Q: The target is a protein of the ribosomal L7A family, from Entomoplasmatales. Its sequence is: MNKTKLLNAIGLAYNSAKLIKGEKLLDSIKRNKVKFVILSTDMGASQKKKFSDKCKFYNIEFIDDVLTVDEISQACGSTTIVAIGVNDINIIKLIKNNL

The starting binder is a nanobody with this sequence: ELQLVESGGGLVQAGGSLTVSCAASGDILNKGYVGWSRQAPGKERELVAEIITAYRINYADTVKGRFTISRDNAKNTLYLQMNSLKPEDTAMYYCAAVVMVSESDKEEHWGQGTQVTVSG

Folding the sequences together gives this model.
Amino acid sequence: MNKTKLLNAIGLAYNSAKLIKGEKLLDSIKRNKVKFVILSTDMGASQKKKFSDKCKFYNIEFIDDVLTVDEISQACGSTTIVAIGVNDINIIKLIKNNL
Amino acid sequence: ELQLVESGGGLVQAGGSLTVSCAASGDILNKGYVGWSRQAPGKERELVAEIITAYRINYADTVKGRFTISRDNAKNTLYLQMNSLKPEDTAMYYCAAVVMVSESDKEEHWGQGTQVTVSG
């Protein structure tokens, strides 16, 4: 795992407007507008379970044990981001290559 | 109807290896938290291995380093590769899944089990 390259891939997704976050993420999961989800390691247990169960139901691949809220938030220049999604296949490939 | 069917159990010598398989129906491997459990006579059923995400697998401490869970989505099959088998691994091995049937509702599904007996 290369965490620096992983965080750079997230920054690329953010800067190219291909990162899905916040309230929009759950809706995007339901509407099949996201293909890969990153749940932070330290998000609340209840919220993590909610996202993971929805990803399972909608057949969306996810990770939940790699990046903290602080790491994700710093990569995006934002204050608090607990979960993110990506639909762009090239960014997803870049993320998976560094896991 | 979602189904799980185990196969590949048998008698094996201590120190040997064995792979058990679980044929799944439908979308159970994609929509489920899937894994293997085992039950020895007179004991409670225990979790052996569970796939949490494609990148995070939980193993019981007693099998860690010896057992490997995997899946083949093309064959819709879950596997458990068991190496360095010990007599205490003797048990009925069950394929199980907790399958999301809605955004929040779950159903628990179990196979019939396959017997693994380790001698010597």
């Amino acid at each position: 795992m290369n965490k620096t390259k992983l965080l750079n891939a997230i920054g690329l997704a953010y800067n190219s407007a291909k990162l899905i976050k916040g309230e929009k993420l759950l809706d995007s999961i339901k509407r099949n507008k996201v293909k890969f989800v990153i749940l932070s390691t330290d998000m609340g247990a209840s919220q993590k379970k909610k996202f993971s169960d929805k990803c399972k139901f909608y057949n969306i691949e996810f990770i939940d044990d790699v990046l903290t809220v602080d790491e994700i938030s710093q990569a995006c220049g934002s204050t608090t981001i607990v979960a993110i999604g990506v639909n762009d296949i090239n960014i997803i490939k870049l993320i998976k290559n560094n896991l | 109807e979602l189904q799980l069917v185990e196969s590949g159990g048998g008698l094996v010598q201590a120190g040997g290896s064995l792979t058990v398989s679980c044929a799944a129906s439908g979308d159970i491997l994609n929509k489920g938290y899937v894994g293997w459990s085992r039950q020895a006579p007179g004991k409670e059923r225990e979790l052996v291995a569970e796939i949490i995400t494609a990148y995070r697998i939980n193993y019981a401490d007693t099998v860690k380093g010896r057992f490997t869970i995997s899946r083949d989505n093309a064959k819709n099959t879950l596997y458990l590769q068991m190496n360095s088998l010990k007599p205490e691994d003797t048990a009925m091995y069950y394929c199980a899944a907790v399958v999301m049937v809605s955004e929040s509702d779950k159903e628990e599904h179990w196979g019939q089990g396959t017997q693994v007996t380790v001698s010597g």

What is the site like?

A: It spans helices and loops, mixing lysines and acidic residues with aromatic and aliphatic side chains. All structures and outcomes here are computed predictions, not laboratory measurements. Numbering runs sequentially along each chain, without an antibody scheme.

Q: The first trial changes the binder's aspartate 27 to proline and serine 102 to tyrosine. What happens?

A: Predicted binding is greatly reduced. Asp27 in CDR1 has no steady target contact, and Ser102 in CDR3 only grazes the target's Phe57. The variant cannot be placed reliably, so the contacts do not show which substitution is responsible.

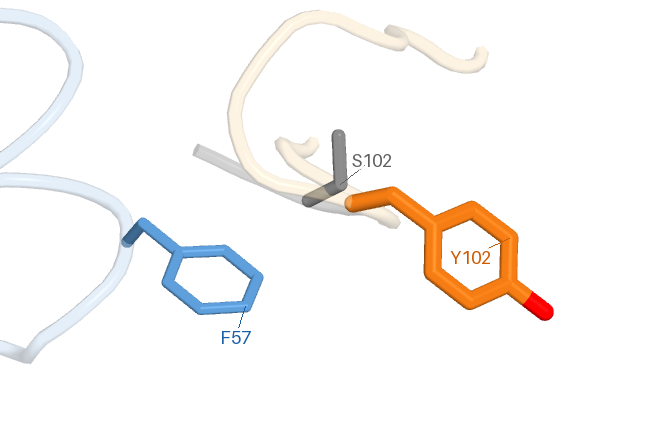
Serine 102 to tyrosine beside target Phe57, with the old side chain gray, the new one orange and the target blue. The close-ups each come from a single predicted structure, whose polar contacts are dashed; the text counts only contacts that most of the models share.

Q: What about lysine 31 to tryptophan with lysine 106 to tyrosine?

A: The pair is predicted to be strongly deleterious. Lys31 in CDR1 brushes target Lys56 and Phe57, while Lys106 in CDR3 forms a salt bridge with target Asp53 despite the like charge of nearby target Lys49. No dependable binding mode emerges. Losing the bridge may matter, but the two effects cannot be separated.

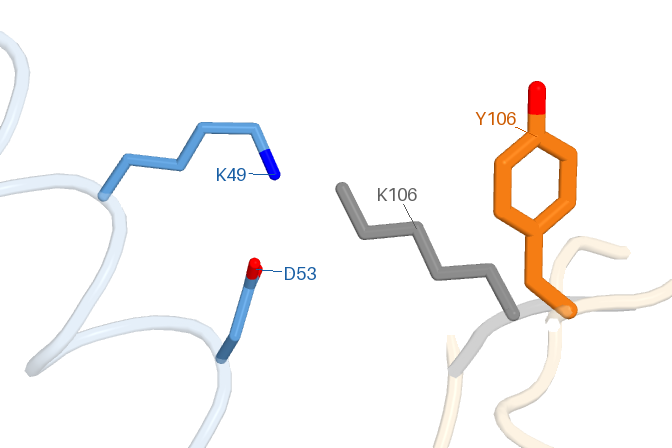
Lysine 106 to tyrosine, overlaid on the earlier pose, with target Lys49 and Asp53.

Q: And serine 102 to tryptophan alone?

A: Predicted binding is sharply reduced. Serine's light touch on target Phe57 gives way to an uncertain complex, which suggests that this part of CDR3 cannot accommodate a bulky ring.

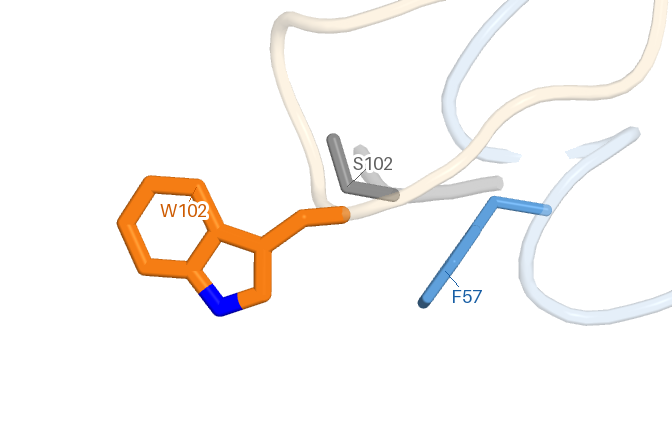
Serine 102 to tryptophan beside target Phe57.

Q: How does arginine 56 to histidine, in CDR2, fare?

A: It is predicted to be beneficial, and this variant becomes the incumbent, the best design so far and the basis for further substitutions. Arginine forms a salt bridge with target Asp64 and rests against Asp65; histidine hydrogen-bonds to Asp64 and lies against both. A compact polar ring may fit this acidic loop better than a long charged chain. Elsewhere, binder Ile52 gains a backbone hydrogen bond to target Lys56, while binder Asn30 loses its packing against target Asn59, and binder Tyr55 its hydrogen bond to target Glu61.

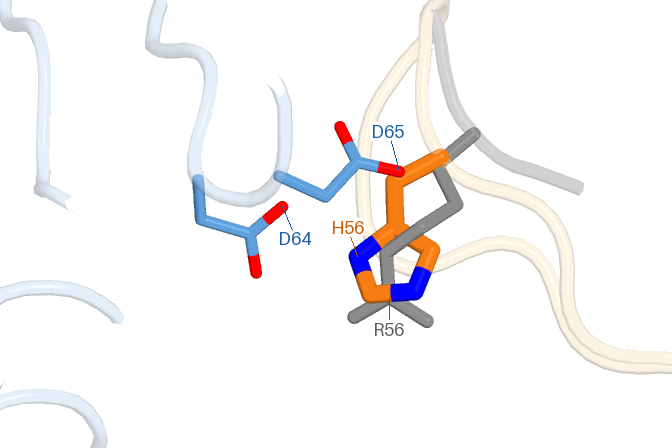
Arginine 56 to histidine with target Asp64 and Asp65.

Q: What does isoleucine 52 to valine do?

A: Predicted binding is essentially unchanged, so the incumbent keeps isoleucine. Either residue at this CDR2 position makes the backbone hydrogen bond to target Lys56, and isoleucine's extra carbon seems dispensable.

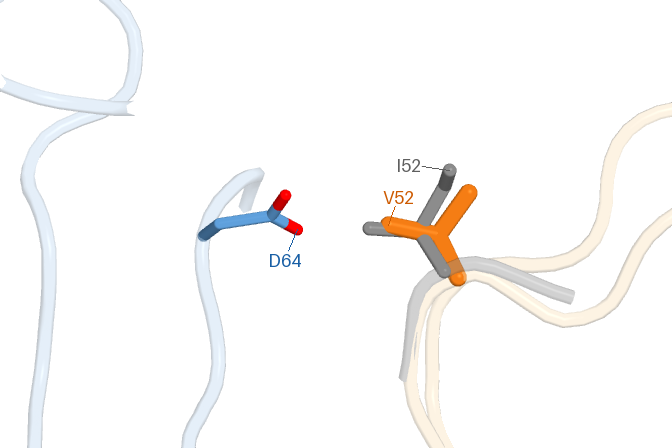
Isoleucine 52 to valine with target Asp64.

Q: And histidine 56 to asparagine?

A: That is predicted to be highly deleterious. Asparagine still leans on target Asp65 but neither hydrogen-bonds to Asp64 nor packs against it. Polarity alone is apparently insufficient without histidine's reach and shape.

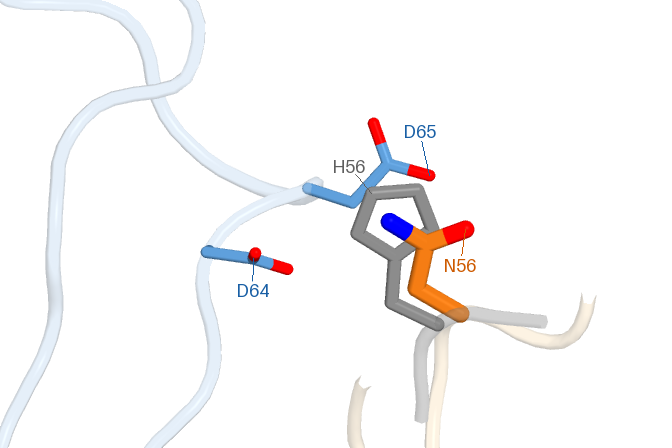
Histidine 56 to asparagine with target Asp64 and Asp65.

Q: What comes of serine 102 to threonine?

A: The substitution is predicted to be neutral and is not kept. Threonine skims target Phe57 just as serine does, consistent with room for a small side chain that contributes little.

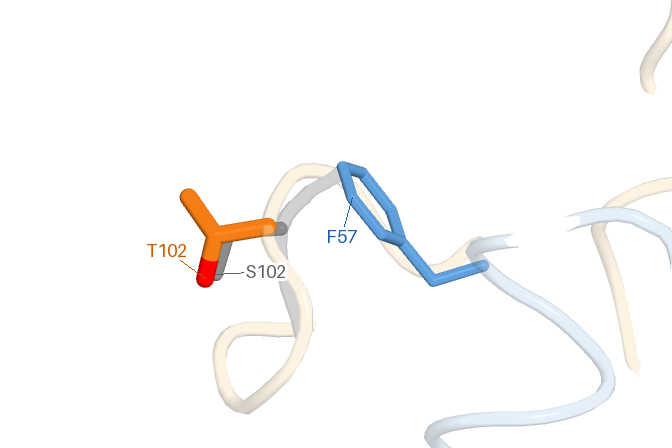
Serine 102 to threonine beside target Phe57.

Q: What about asparagine 30 to glutamine with histidine 56 to lysine?

A: Predicted binding is much reduced. In CDR1, Gln30 keeps the faint contacts with target Lys56 and Asn59. The new lysine stays against target Asp65 but trades histidine's hydrogen bond and packing at Asp64 for a salt bridge, and binder Tyr55 gains contact with target Phe36. As with arginine, charge may be a poor substitute for fit, though the glutamine could contribute.

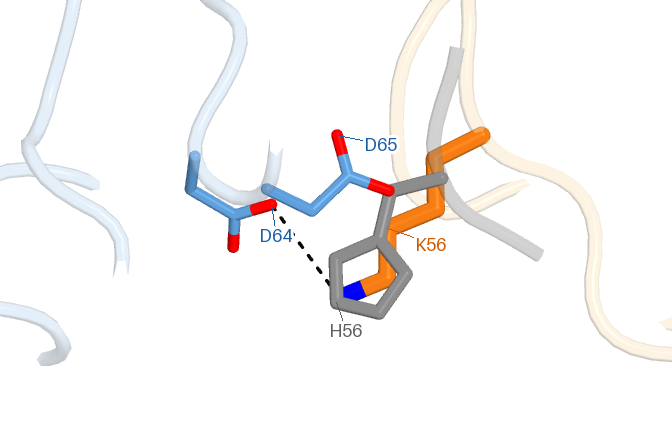
Histidine 56 to lysine with target Asp64 and Asp65.

Q: Next come isoleucine 52 to arginine and histidine 56 to tyrosine. What is the result?

A: Together they are predicted to be severely deleterious. The incumbent's residues hydrogen-bond to target Lys56 and Asp64 respectively, whereas the variant has no trustworthy placement. Both replacements are larger and might crowd CDR2, but neither can be singled out.

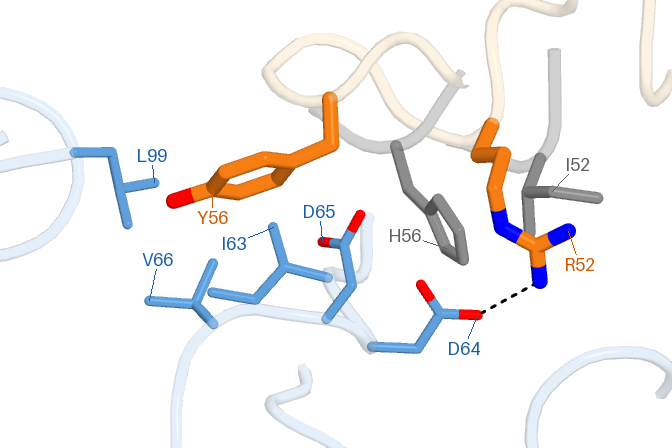
Histidine 56 to tyrosine and isoleucine 52 to arginine, with target Ile63, Asp64, Asp65, Val66 and Leu99.

Q: How about tyrosine 33 to phenylalanine, in CDR1?

A: Predicted binding is reduced. Tyrosine hydrogen-bonds to target Ser52 and Asp53, including the Asp53 backbone, and lies against target Lys56. Phenylalanine packs against Ser52 and Lys56 but makes none of those bonds, and binder Ile52 loses its backbone bond to target Lys56. The hydroxyl appears to fasten the ring to this helix.

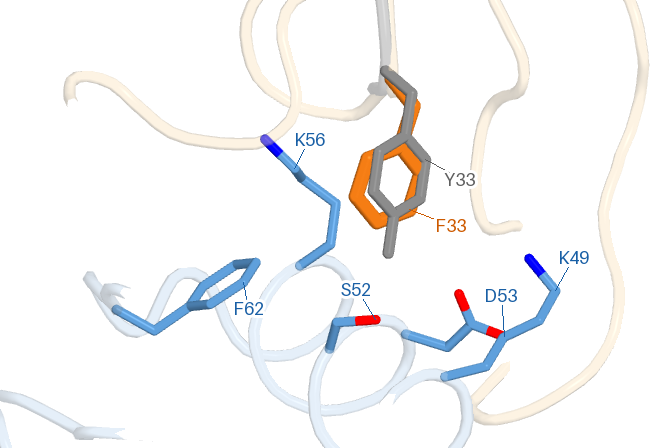
Tyrosine 33 to phenylalanine with target Lys49, Ser52, Asp53, Lys56 and Phe62.

Q: And histidine 56 to arginine with serine 102 to glycine?

A: This combination is predicted to be deleterious. Arginine forms salt bridges with target Asp64 and Asp65 but lacks histidine's packing against Asp64, while glycine remains in marginal contact with target Phe57. The result agrees with the earlier preference for histidine, although glycine's flexibility may also play a part.

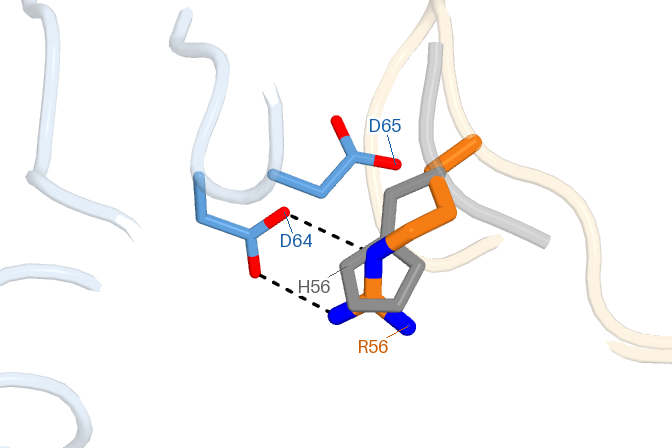
Histidine 56 to arginine with target Asp64 and Asp65.

Q: What follows from asparagine 30 to serine with tyrosine 55 to histidine?

A: Predicted binding is reduced. Ser30 still grazes target Asn59 but no longer Lys56. In CDR2, His55 sits against target Ile63 and Leu99 as tyrosine does. A smaller, more polar ring may suit that hydrophobic patch less well, but this trial does not isolate it.

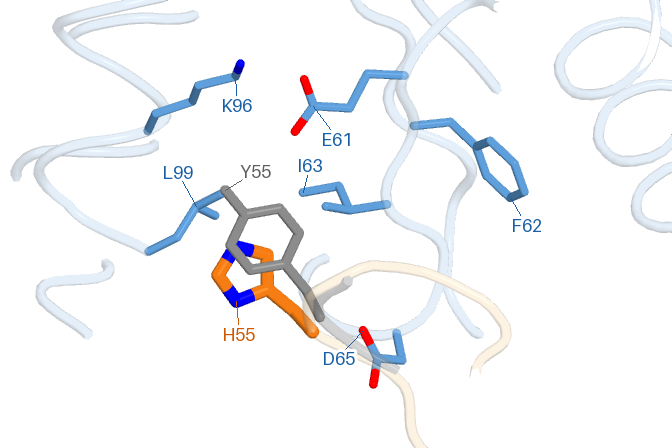
Tyrosine 55 to histidine with target residues including Glu61, Ile63 and Leu99.

Q: What does lysine 31 to aspartate do?

A: It is predicted to be strongly deleterious. Lysine only brushes target Lys56 and Phe57, yet with aspartate the nanobody finds no reliable position. Such slight contacts do not explain the loss; the charge reversal might affect the loop's shape or longer-range electrostatics.

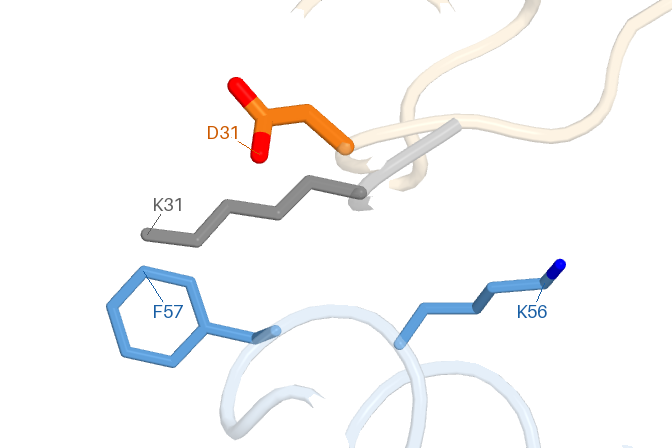
Lysine 31 to aspartate, overlaid on the earlier pose, with target Lys56 and Phe57.

Q: And isoleucine 52 to valine with threonine 53 to asparagine?

A: Predicted binding is improved, and both substitutions join His56 in the new incumbent. Val52 preserves the backbone hydrogen bond to target Lys56. Its CDR2 neighbor Asn53 keeps threonine's packing against target Phe62 and adds a hydrogen bond to target Asp64, a natural partner for an amide. Since valine alone is neutral, asparagine probably supplies the gain, though it is never tried without valine.

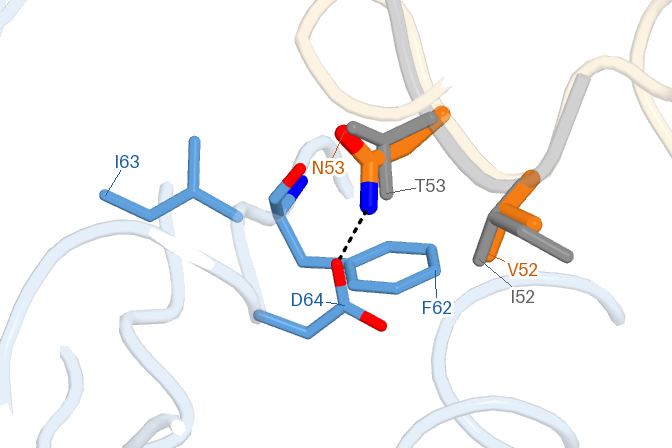
Threonine 53 to asparagine and isoleucine 52 to valine, with target Phe62, Ile63 and Asp64.

Q: How does valine 52 to tyrosine fare?

A: Predicted binding is greatly reduced. Valine makes the backbone bond to target Lys56, while the tyrosine variant yields no convincing complex. With valine and isoleucine both tolerated, the likely problem is too little space for an aromatic ring.

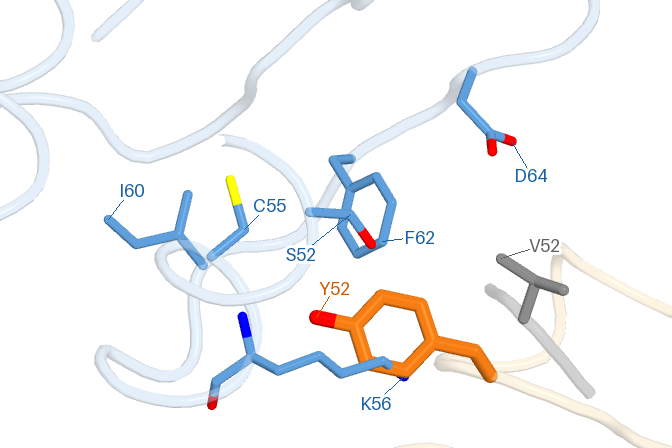
Valine 52 to tyrosine, overlaid on the earlier pose, with target residues including Ser52, Lys56 and Phe62.

Q: What about tyrosine 33 to methionine?

A: This is predicted to be highly deleterious. Methionine has neither the hydroxyl that bonds to target Ser52 and Asp53 nor the ring that lies against target Lys56, and the binding mode becomes uncertain. The milder loss with phenylalanine suggests that the ring matters in its own right.

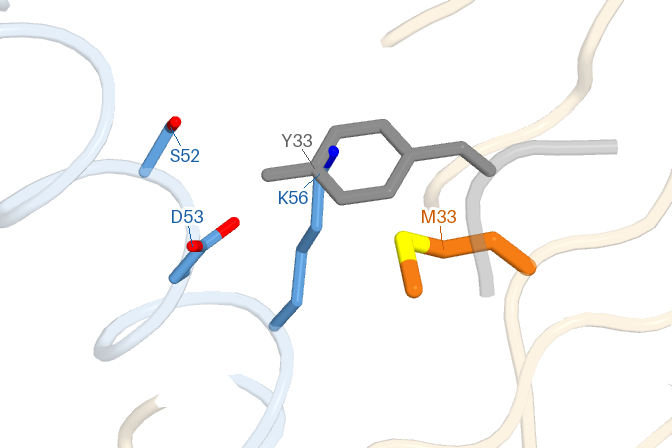
Tyrosine 33 to methionine with target Ser52, Asp53 and Lys56.

Q: And tyrosine 55 to phenylalanine with valine 101 to isoleucine?

A: Predicted binding is sharply reduced. Phe55 keeps the contacts with target Ile63 and Leu99 and adds Phe36, and Ile101 in CDR3 skims target Phe57 as valine does. However, binder His56 stops packing against target Asp64, and binder Lys106 loses its salt bridge to target Asp53. Those indirect losses may explain the result, but cannot be assigned to either substitution.

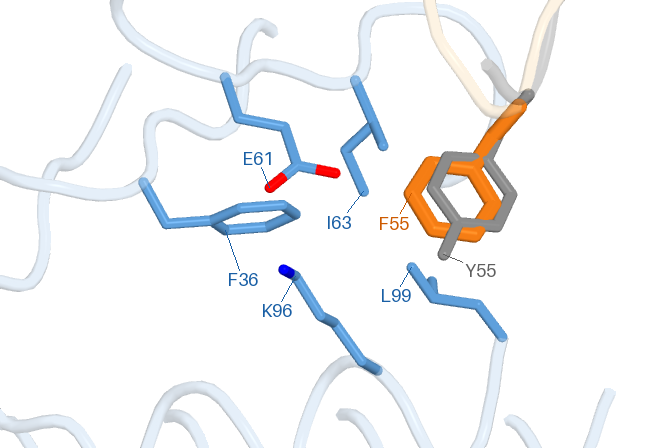
Tyrosine 55 to phenylalanine with target Phe36, Glu61, Ile63, Lys96 and Leu99.

Q: What happens with asparagine 30 to glutamate and glutamate 103 to tryptophan?

A: The pair is predicted to be severely deleterious. Asn30 only grazes target Lys56 and Asn59, but Glu103 in CDR3 forms salt bridges with target Lys30 and Lys54, hydrogen-bonds to Tyr58 and nestles against Lys30, Phe57 and Tyr58. The variant cannot be placed with confidence. Losing that network is a plausible cause, though not an isolated one.

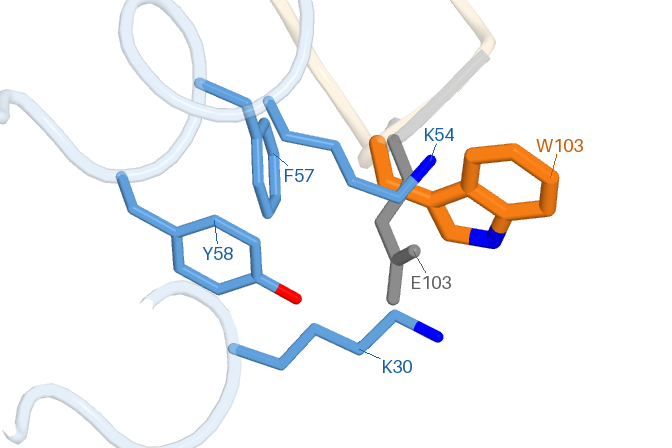
Glutamate 103 to tryptophan with target Lys30, Lys54, Phe57 and Tyr58.

Q: Which design is best overall?

A: It is the incumbent carrying isoleucine 52 to valine, threonine 53 to asparagine and arginine 56 to histidine. Its predicted binding is greatly improved over the start, and its interface is modelled with confidence.

Its sequence is: ELQLVESGGGLVQAGGSLTVSCAASGDILNKGYVGWSRQAPGKERELVAEIVNAYHINYADTVKGRFTISRDNAKNTLYLQMNSLKPEDTAMYYCAAVVMVSESDKEEHWGQGTQVTVSG

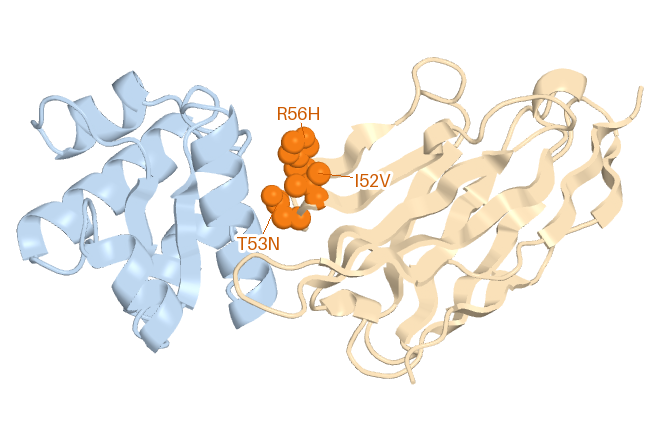
The final complex, with the target pale blue, the binder pale orange and the side chains that differ from the start as orange spheres.

Q: So what does this target want from a binder?

A: In CDR2, the predictions favor well-fitted hydrogen-bonding partners for target Asp64, namely histidine at 56 and asparagine at 53. They also favor valine or isoleucine at 52 and, in CDR1, tyrosine at 33, whose hydroxyl and ring engage target Ser52, Asp53 and Lys56. Binder Gly32 adds a backbone hydrogen bond to that lysine.

The favored design also keeps Tyr55 against target Ile63 and Leu99, acidic Glu103 by target Lys30 and Lys54, and basic Lys106 by target Asp53, though these three are varied only in paired substitutions. Binder Met100, never varied, rests against target Asp53 and Phe57.

The predictions disfavor large aromatic rings at binder positions 52 and 102, aspartate at 31, and loss of the hydroxyl or ring at 33. At position 56, they argue against giving up histidine's close fit merely to gain a salt bridge.